Student: The target is flavodoxin from Coriobacteriia: MKTLVAYFSHAGQNHVNGQIVELEHGNAEVLAGFAAKACGGDLFHIERAQLYPADYRECVKESVAELKSKARPELAADRDVSGYDRVIVVFPNWCGTMPMPVYTFLEGHDFAGKEVWPLCTHEGSGLGQIESHFAAACPGATIHAGLAIKGSEAPASADAVAAWLA

The starting nanobody, numbered sequentially like the target, is: EVQLVESGGGVVQPGGSLRLSCAASGFGDGVYDSYWYRQAAGIERELIARISYLGDTEYVDSVKGRFTISRDNSENTMYLQMNSLRAEDTGLYYCAKPEYVDLDFPGPKIWGQGTLVTVSS

Backbone model:
Amino acid sequence: MKTLVAYFSHAGQNHVNGQIVELEHGNAEVLAGFAAKACGGDLFHIERAQLYPADYRECVKESVAELKSKARPELAADRDVSGYDRVIVVFPNWCGTMPMPVYTFLEGHDFAGKEVWPLCTHEGSGLGQIESHFAAACPGATIHAGLAIKGSEAPASADAVAAWLA
Amino acid sequence: EVQLVESGGGVVQPGGSLRLSCAASGFGDGVYDSYWYRQAAGIERELIARISYLGDTEYVDSVKGRFTISRDNSENTMYLQMNSLRAEDTGLYYCAKPEYVDLDFPGPKIWGQGTLVTVSS
């Protein structure tokens, strides 16, 4: 089985355990590293062509505006998924769904016949309806049961990620 | 100053219907999940319905198929349509929302005062 680990992560100011903290590596990036190590998958960074603002409140404003307009922002790079049987998608829960760059990635490729495994970071919302959002964005894919990891727990979650992938 | 005000409670017979409203004021133009909870006497509040900004809905099993949560974005108003009411639906009904706009919603923080629903013959 060939696996791609595609991740979106926002380094810098993040809301963690009720406080805004500066992260050298976003929590989703940390989990993507654990996933790639556990399964031998290739990493791909889903990144908007222009980075989100470093200031937390400006990032929130811009992200909310993207959600309201149903934006599909341009990505900095692309990755062909046709050679992979499984795609693990790692991302923070933003506004009850995936960040808009993740939608750009998902809608820009054909996932029919593939397994898609959602791995999300959150501050309290868990997965919510994210599995159904993936099913809608990836017609014909098998959406695996997702894993939700609280952001503050991400650095300590290597075993949980490995167990989920087993 | 944020505020939620419920209305529409009352006394109905079993099998009847009620429509509850929740008017929100003072909330910013943001992305909010919205919730209905109920509280029967001597029991903790329970979540019965949720609607996300995207329109995704979730219901507790005991009300699924009978209750519908909805909202009117232009009026900052949320509704709970309750059909086929039963005696066990009696209780104080609360709407709730998060306190502020954030990328992740940790759950309800702002509550209304509640509206009483009594289902009796």

Tutor: All structures and binding outcomes here are computed predictions, not measurements.

Student: What does p.Tyr53Leu + p.Leu103Lys do in the binder?

Tutor: Predicted binding is far weaker than for the starting design. There, Tyr53 in CDR2 rests against target Leu67 and Lys68. Leu103 in CDR3 nestles among target Tyr56, Val60 and Trp94, and its backbone hydrogen-bonds to that of target Cys95. The variant cannot be placed reliably, so its contacts are unknown. A charged lysine probably suits those hydrophobic surroundings poorly, but either substitution could contribute.

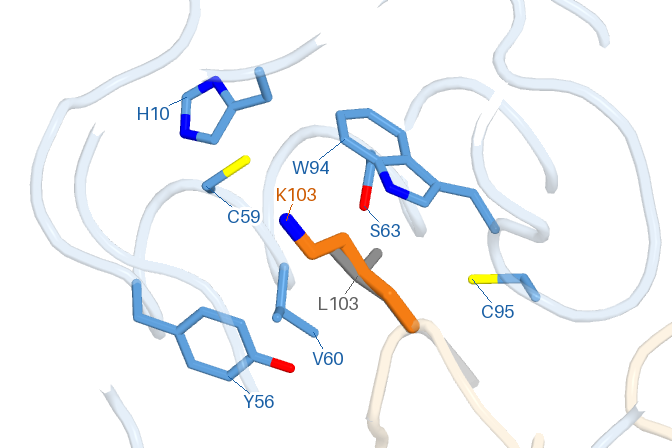
Binder p.Leu103Lys is shown near target Tyr56, Val60 and Trp94, with the old side chain gray, the new one orange and target residues blue. Each close-up shows one of several predicted models, with close polar atoms joined by dashes; the text counts only contacts that most of the models share.

Student: And p.Leu103Thr on its own?

Tutor: It ranks far lower than the starting design, again without a trustworthy pose. This time the loss belongs to position 103 alone. Threonine is shorter, more polar and branched next to the backbone, so it probably cannot fill the hydrophobic space that leucine reaches.

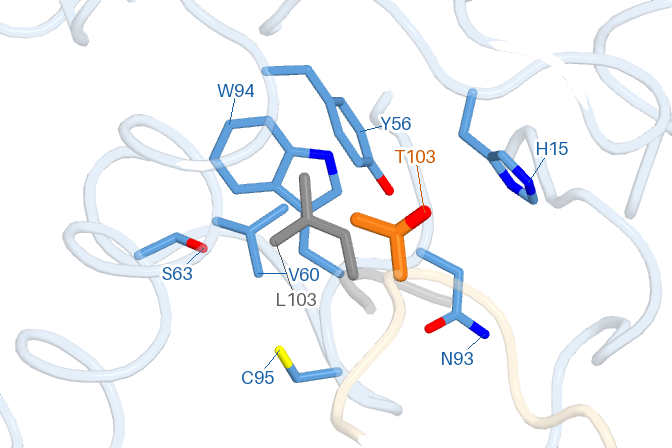
Binder p.Leu103Thr is shown with target Tyr56, Val60, Trp94 and Cys95.

Student: How does p.Pro106Leu fare?

Tutor: Predicted affinity is essentially unchanged, and proline stays. This CDR3 proline only grazes target Glu123 and Gly124. Leucine instead leans on target His15, while binder Asp104 gains contact with target His122. The new contacts bring no net benefit.

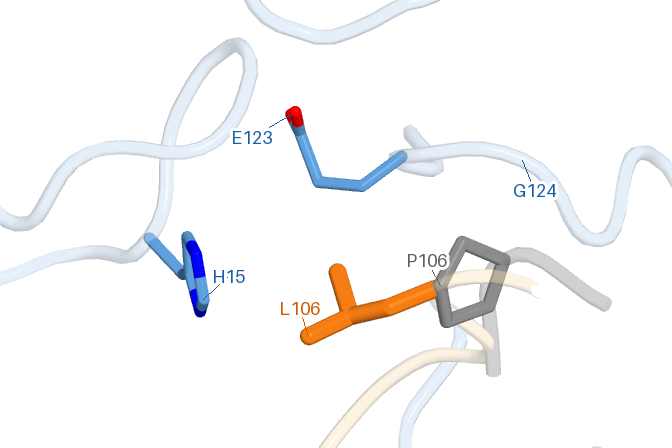
Binder p.Pro106Leu is shown beside target His15, Glu123 and Gly124.

Student: What about p.Val31Ser + p.Leu54Gln?

Tutor: The variant is predicted to bind more weakly than the starting design. Val31 in CDR1 originally touches target Val64, Leu67, Lys68 and Cys95, and Leu54 in CDR2 meets target Thr97. Polar replacements may sacrifice that hydrophobic packing, but the new pose is uncertain and the two effects cannot be separated.

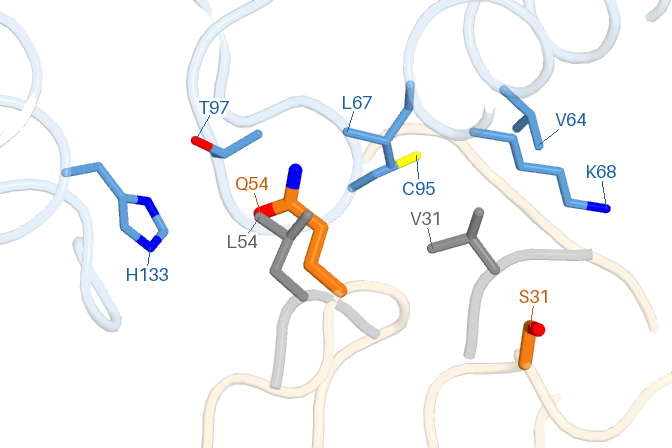
Binder p.Val31Ser + p.Leu54Gln is shown with target Val64, Leu67, Lys68, Cys95 and Thr97.

Student: What happens with p.Asp102Gln + p.Leu103Val?

Tutor: Predicted affinity falls sharply, and no dependable pose emerges. In the starting CDR3, Asp102 hydrogen-bonds to target His15 and Tyr56. Glutamine removes its charge, while valine keeps position 103 hydrophobic but shortens it. Hydrophobicity without leucine's reach may be insufficient, although the substitution at 102 could also be responsible.

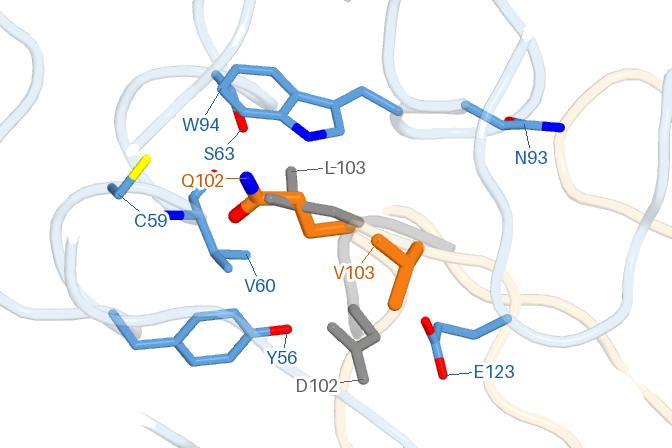
Binder p.Asp102Gln + p.Leu103Val is shown near target Tyr56, Val60 and Trp94.

Student: And p.Leu103Ser + p.Phe105Asn?

Tutor: It scores far below the starting design, with its placement unresolved. Phe105, also in CDR3, originally hydrogen-bonds to target Ser125 through its backbone. Small, polar serine would probably leave the space around position 103 unfilled. That fits the threonine result, though asparagine's share is unknown.

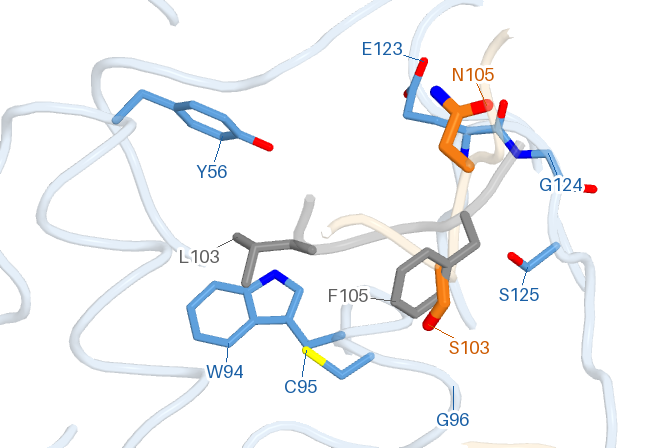
Binder p.Leu103Ser + p.Phe105Asn is laid onto the earlier design's pose, beside target Tyr56, Trp94, Cys95 and Ser125.

Student: What does p.Phe105Asp do?

Tutor: Predicted binding is stronger, making this the best design so far. The backbone hydrogen bond to target Ser125 gives way to a glancing contact, so the contacts at this position do not explain the gain. The phenyl ring has no steady packing partner in the starting design, which suggests that its bulk is dispensable.

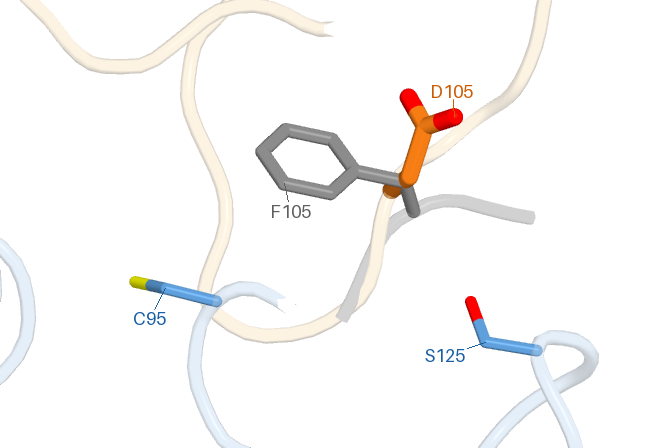
Binder p.Phe105Asp is shown with target Cys95 and Ser125.

Student: With Asp105 carried forward, how does p.Asp102Thr compare?

Tutor: It ranks lower. In the best design so far, binder Asp102 lies against target His15 and Tyr56, hydrogen-bonds to both and forms a salt bridge with target Arg57. Threonine retains only the packing against His15. The backbones of binder Leu103 and Asp105 gain hydrogen bonds to the target, but these apparently cannot make up for the carboxylate.

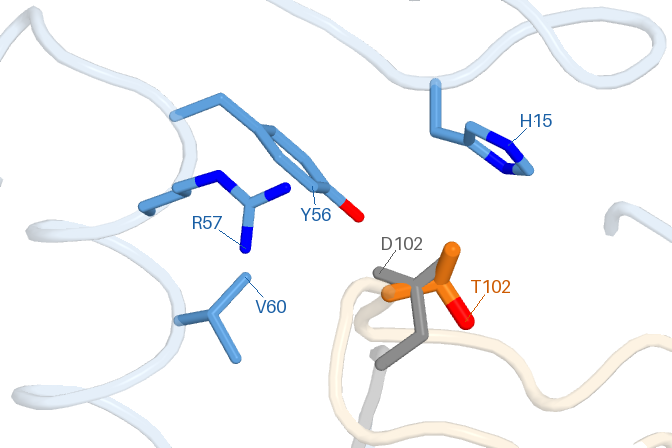
Binder p.Asp102Thr is shown among target His15, Tyr56, Arg57 and Val60.

Student: What about p.Tyr53Trp?

Tutor: Predicted affinity falls, so tyrosine stays. Tryptophan preserves the contacts with target Leu67 and Lys68 and also reaches target Cys95, hydrogen-bonding to its backbone. However, binder Leu54 loses contact with target Leu67. The larger ring may disturb its neighbour's fit at a cost that exceeds the gain.

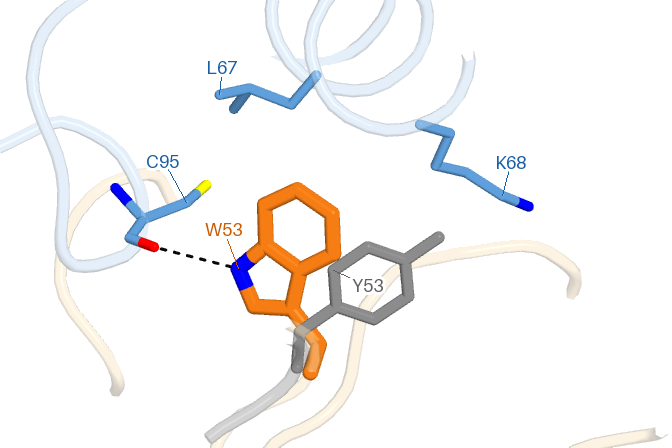
Binder p.Tyr53Trp is shown beside target Leu67, Lys68 and Cys95.

Student: And p.Asp102Met?

Tutor: This variant is predicted to bind more weakly than the best design so far. Like threonine, methionine touches target His15 but loses the hydrogen bonds and the salt bridge to target Arg57. In both variants, binder Val31 also parts from target Lys68. Since a small polar residue and a long hydrophobic one both fall short, aspartate's charge and hydrogen bonding are probably what matter.

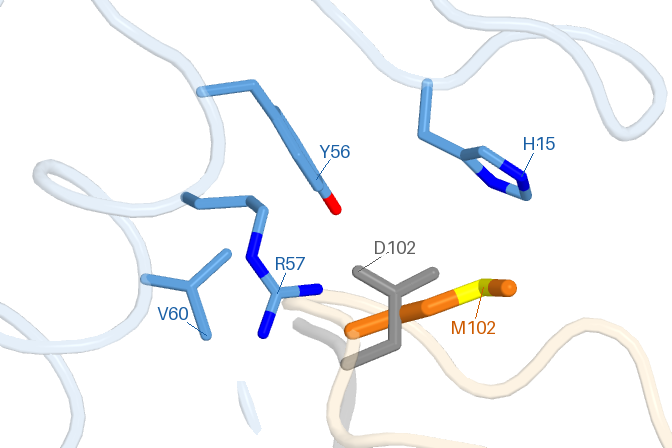
Binder p.Asp102Met is shown among target His15, Tyr56, Arg57 and Val60.

Student: How does p.Pro98Gln fare?

Tutor: Predicted affinity rises, and this becomes the best design so far. Neither residue at this CDR3 position contacts the target steadily. Elsewhere, binder Tyr100 now meets target Cys95, binder Glu58 settles against target Gln129, and the backbone of binder Asp29 hydrogen-bonds to target Lys68. Some contacts disappear, including the packing of binder Leu103 against target Tyr56. The effect is probably indirect: removing proline's backbone constraint may let the loop sit more favorably.

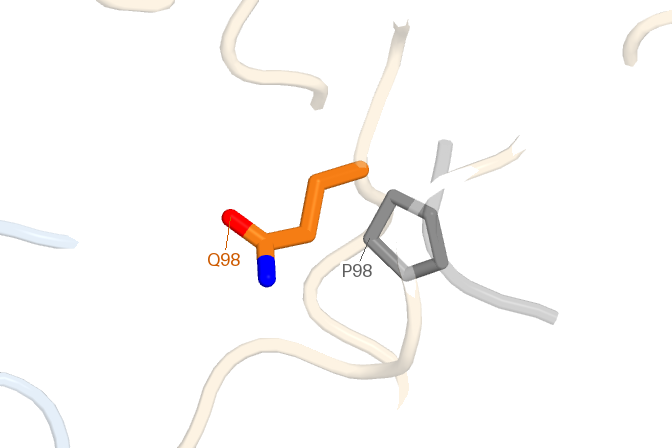
Binder p.Pro98Gln is shown with no target residue close enough to be drawn.

Student: With Gln98 and Asp105 in place, what does p.Pro106Leu do?

Tutor: Now predicted binding is weaker. Proline and leucine each only brush target Ser125, but the binder's Val101, Leu103 and Asp104 lose hydrogen bonds to the target's Arg57, Tyr56 and His15, respectively. Proline may help hold this version of the loop in shape. A substitution that is neutral in one background can be costly in another.

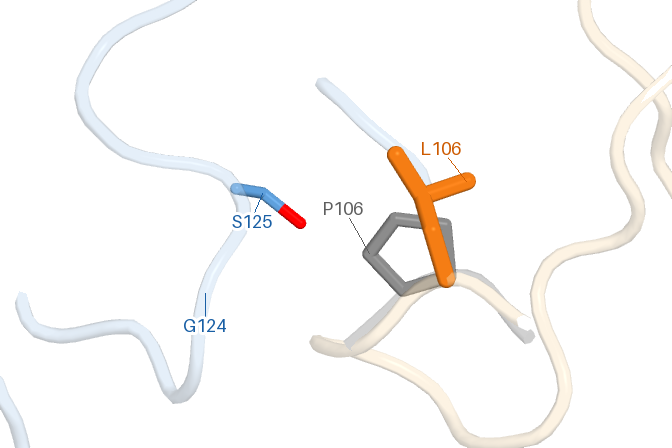
Binder p.Pro106Leu is shown near target Gly124 and Ser125.

Student: What happens with p.Asp56Ile + p.Asp105Ala?

Tutor: The variant is predicted to bind far more tightly and becomes the best design so far. In CDR2, Asp56 contacts target Gln129 and hydrogen-bonds to target His133. Isoleucine instead lies against target Ser132 and His133, with its backbone bonding to Gln129. Binder Arg50 and Ser52 gain hydrogen bonds to target Gly128 and Gln129, respectively, while binder Glu58 loses its bond to Gln129.

At binder position 105, alanine keeps the contact that aspartate now makes with target Glu123 and gives up the one with target His15. Isoleucine may seat CDR2 better, and alanine may relieve repulsion from Glu123, but neither can be credited separately.

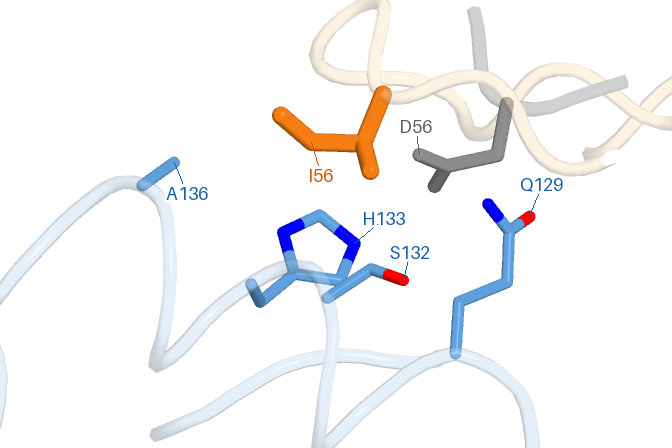
Binder p.Asp56Ile is shown with target Gln129, Ser132, His133 and Ala136.

Student: Keeping both of those, what about p.Tyr100Thr?

Tutor: It scores below the best design so far. Tyr100 in CDR3 covers target Cys95 and Gly96, whereas threonine reaches only Cys95. Binder Asp104 also loses its hydrogen bond to target His15 and its backbone pairing with target Gly124 and Ser125, although binder Asp102 and Pro106 gain some packing. The ring may support the loop's arrangement as well as touching the target.

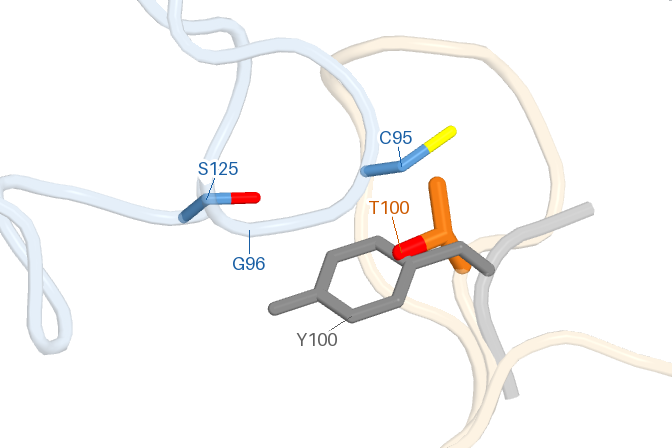
Binder p.Tyr100Thr is shown beside target Cys95, Gly96 and Ser125.

Student: And p.Asp104Asn?

Tutor: Predicted binding is about the same, so aspartate stays. Both CDR3 residues fit against target His122 and Glu123 and hydrogen-bond to target His15, Glu123 and Ser125. Asparagine loses the backbone-to-backbone pairing with target Gly124 and Ser125 but adds a bond to the backbone of His15. The negative charge appears unnecessary when a similar shape can still form hydrogen bonds.

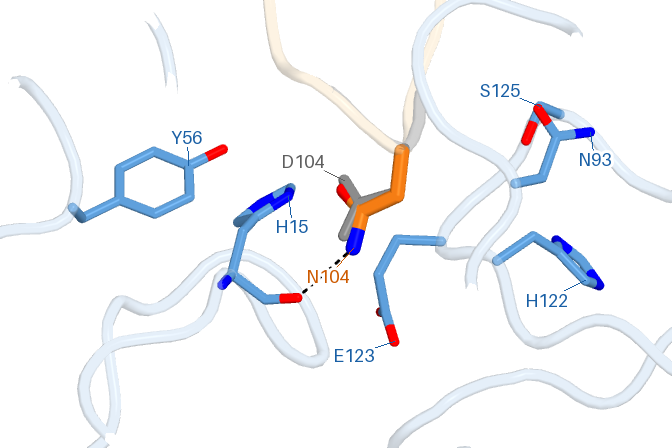
Binder p.Asp104Asn is shown with target His15, His122, Glu123 and Ser125.

Student: Which design ranks highest overall?

Tutor: The one carrying p.Asp56Ile + p.Pro98Gln + p.Phe105Ala. Its predicted binding is far stronger than the starting design's, and its interface is modelled with confidence. Its sequence is: EVQLVESGGGVVQPGGSLRLSCAASGFGDGVYDSYWYRQAAGIERELIARISYLGITEYVDSVKGRFTISRDNSENTMYLQMNSLRAEDTGLYYCAKQEYVDLDAPGPKIWGQGTLVTVSS

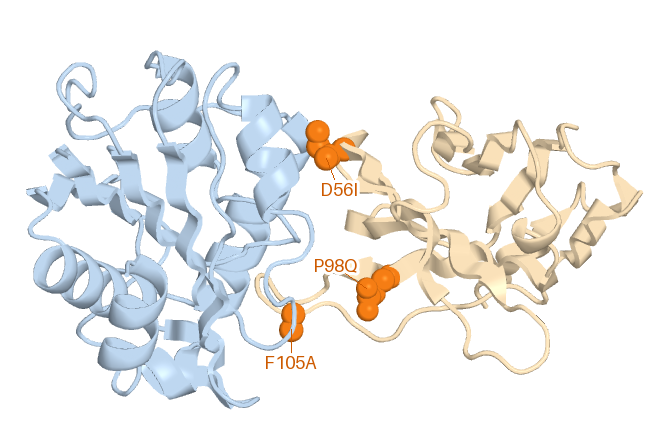
The whole final complex shows the target in pale blue and the binder in pale orange, with side chains that differ from the start as orange spheres.

Student: So what does this target want from a binder?

Tutor: In CDR3, the predictions favor leucine at 103 against target Val60, Ser63 and Trp94, and aspartate at 102 facing target Tyr56 and Arg57. They also favor tyrosine at 100 over target Cys95 and Gly96, and aspartate or asparagine at 104 beside target His15 and Glu123. Around these, the preferred loop has glutamine at 98, proline at 106 and something smaller than phenylalanine at 105.

Elsewhere, they favor the hydrophobic or aromatic binder residues Val31, Tyr53 and Leu54 around target Leu67. Binder Ile56 suits target Ser132 and His133, at least when paired with binder Ala105. Binder Asp29 supplies a salt bridge to target Lys68, though no variant tests it.

The predictions argue most strongly against shortening Leu103 or making it polar or charged. They also disfavor neutralizing Asp102, shrinking Tyr100 to threonine, enlarging Tyr53 to tryptophan, and making Val31 and Leu54 polar together.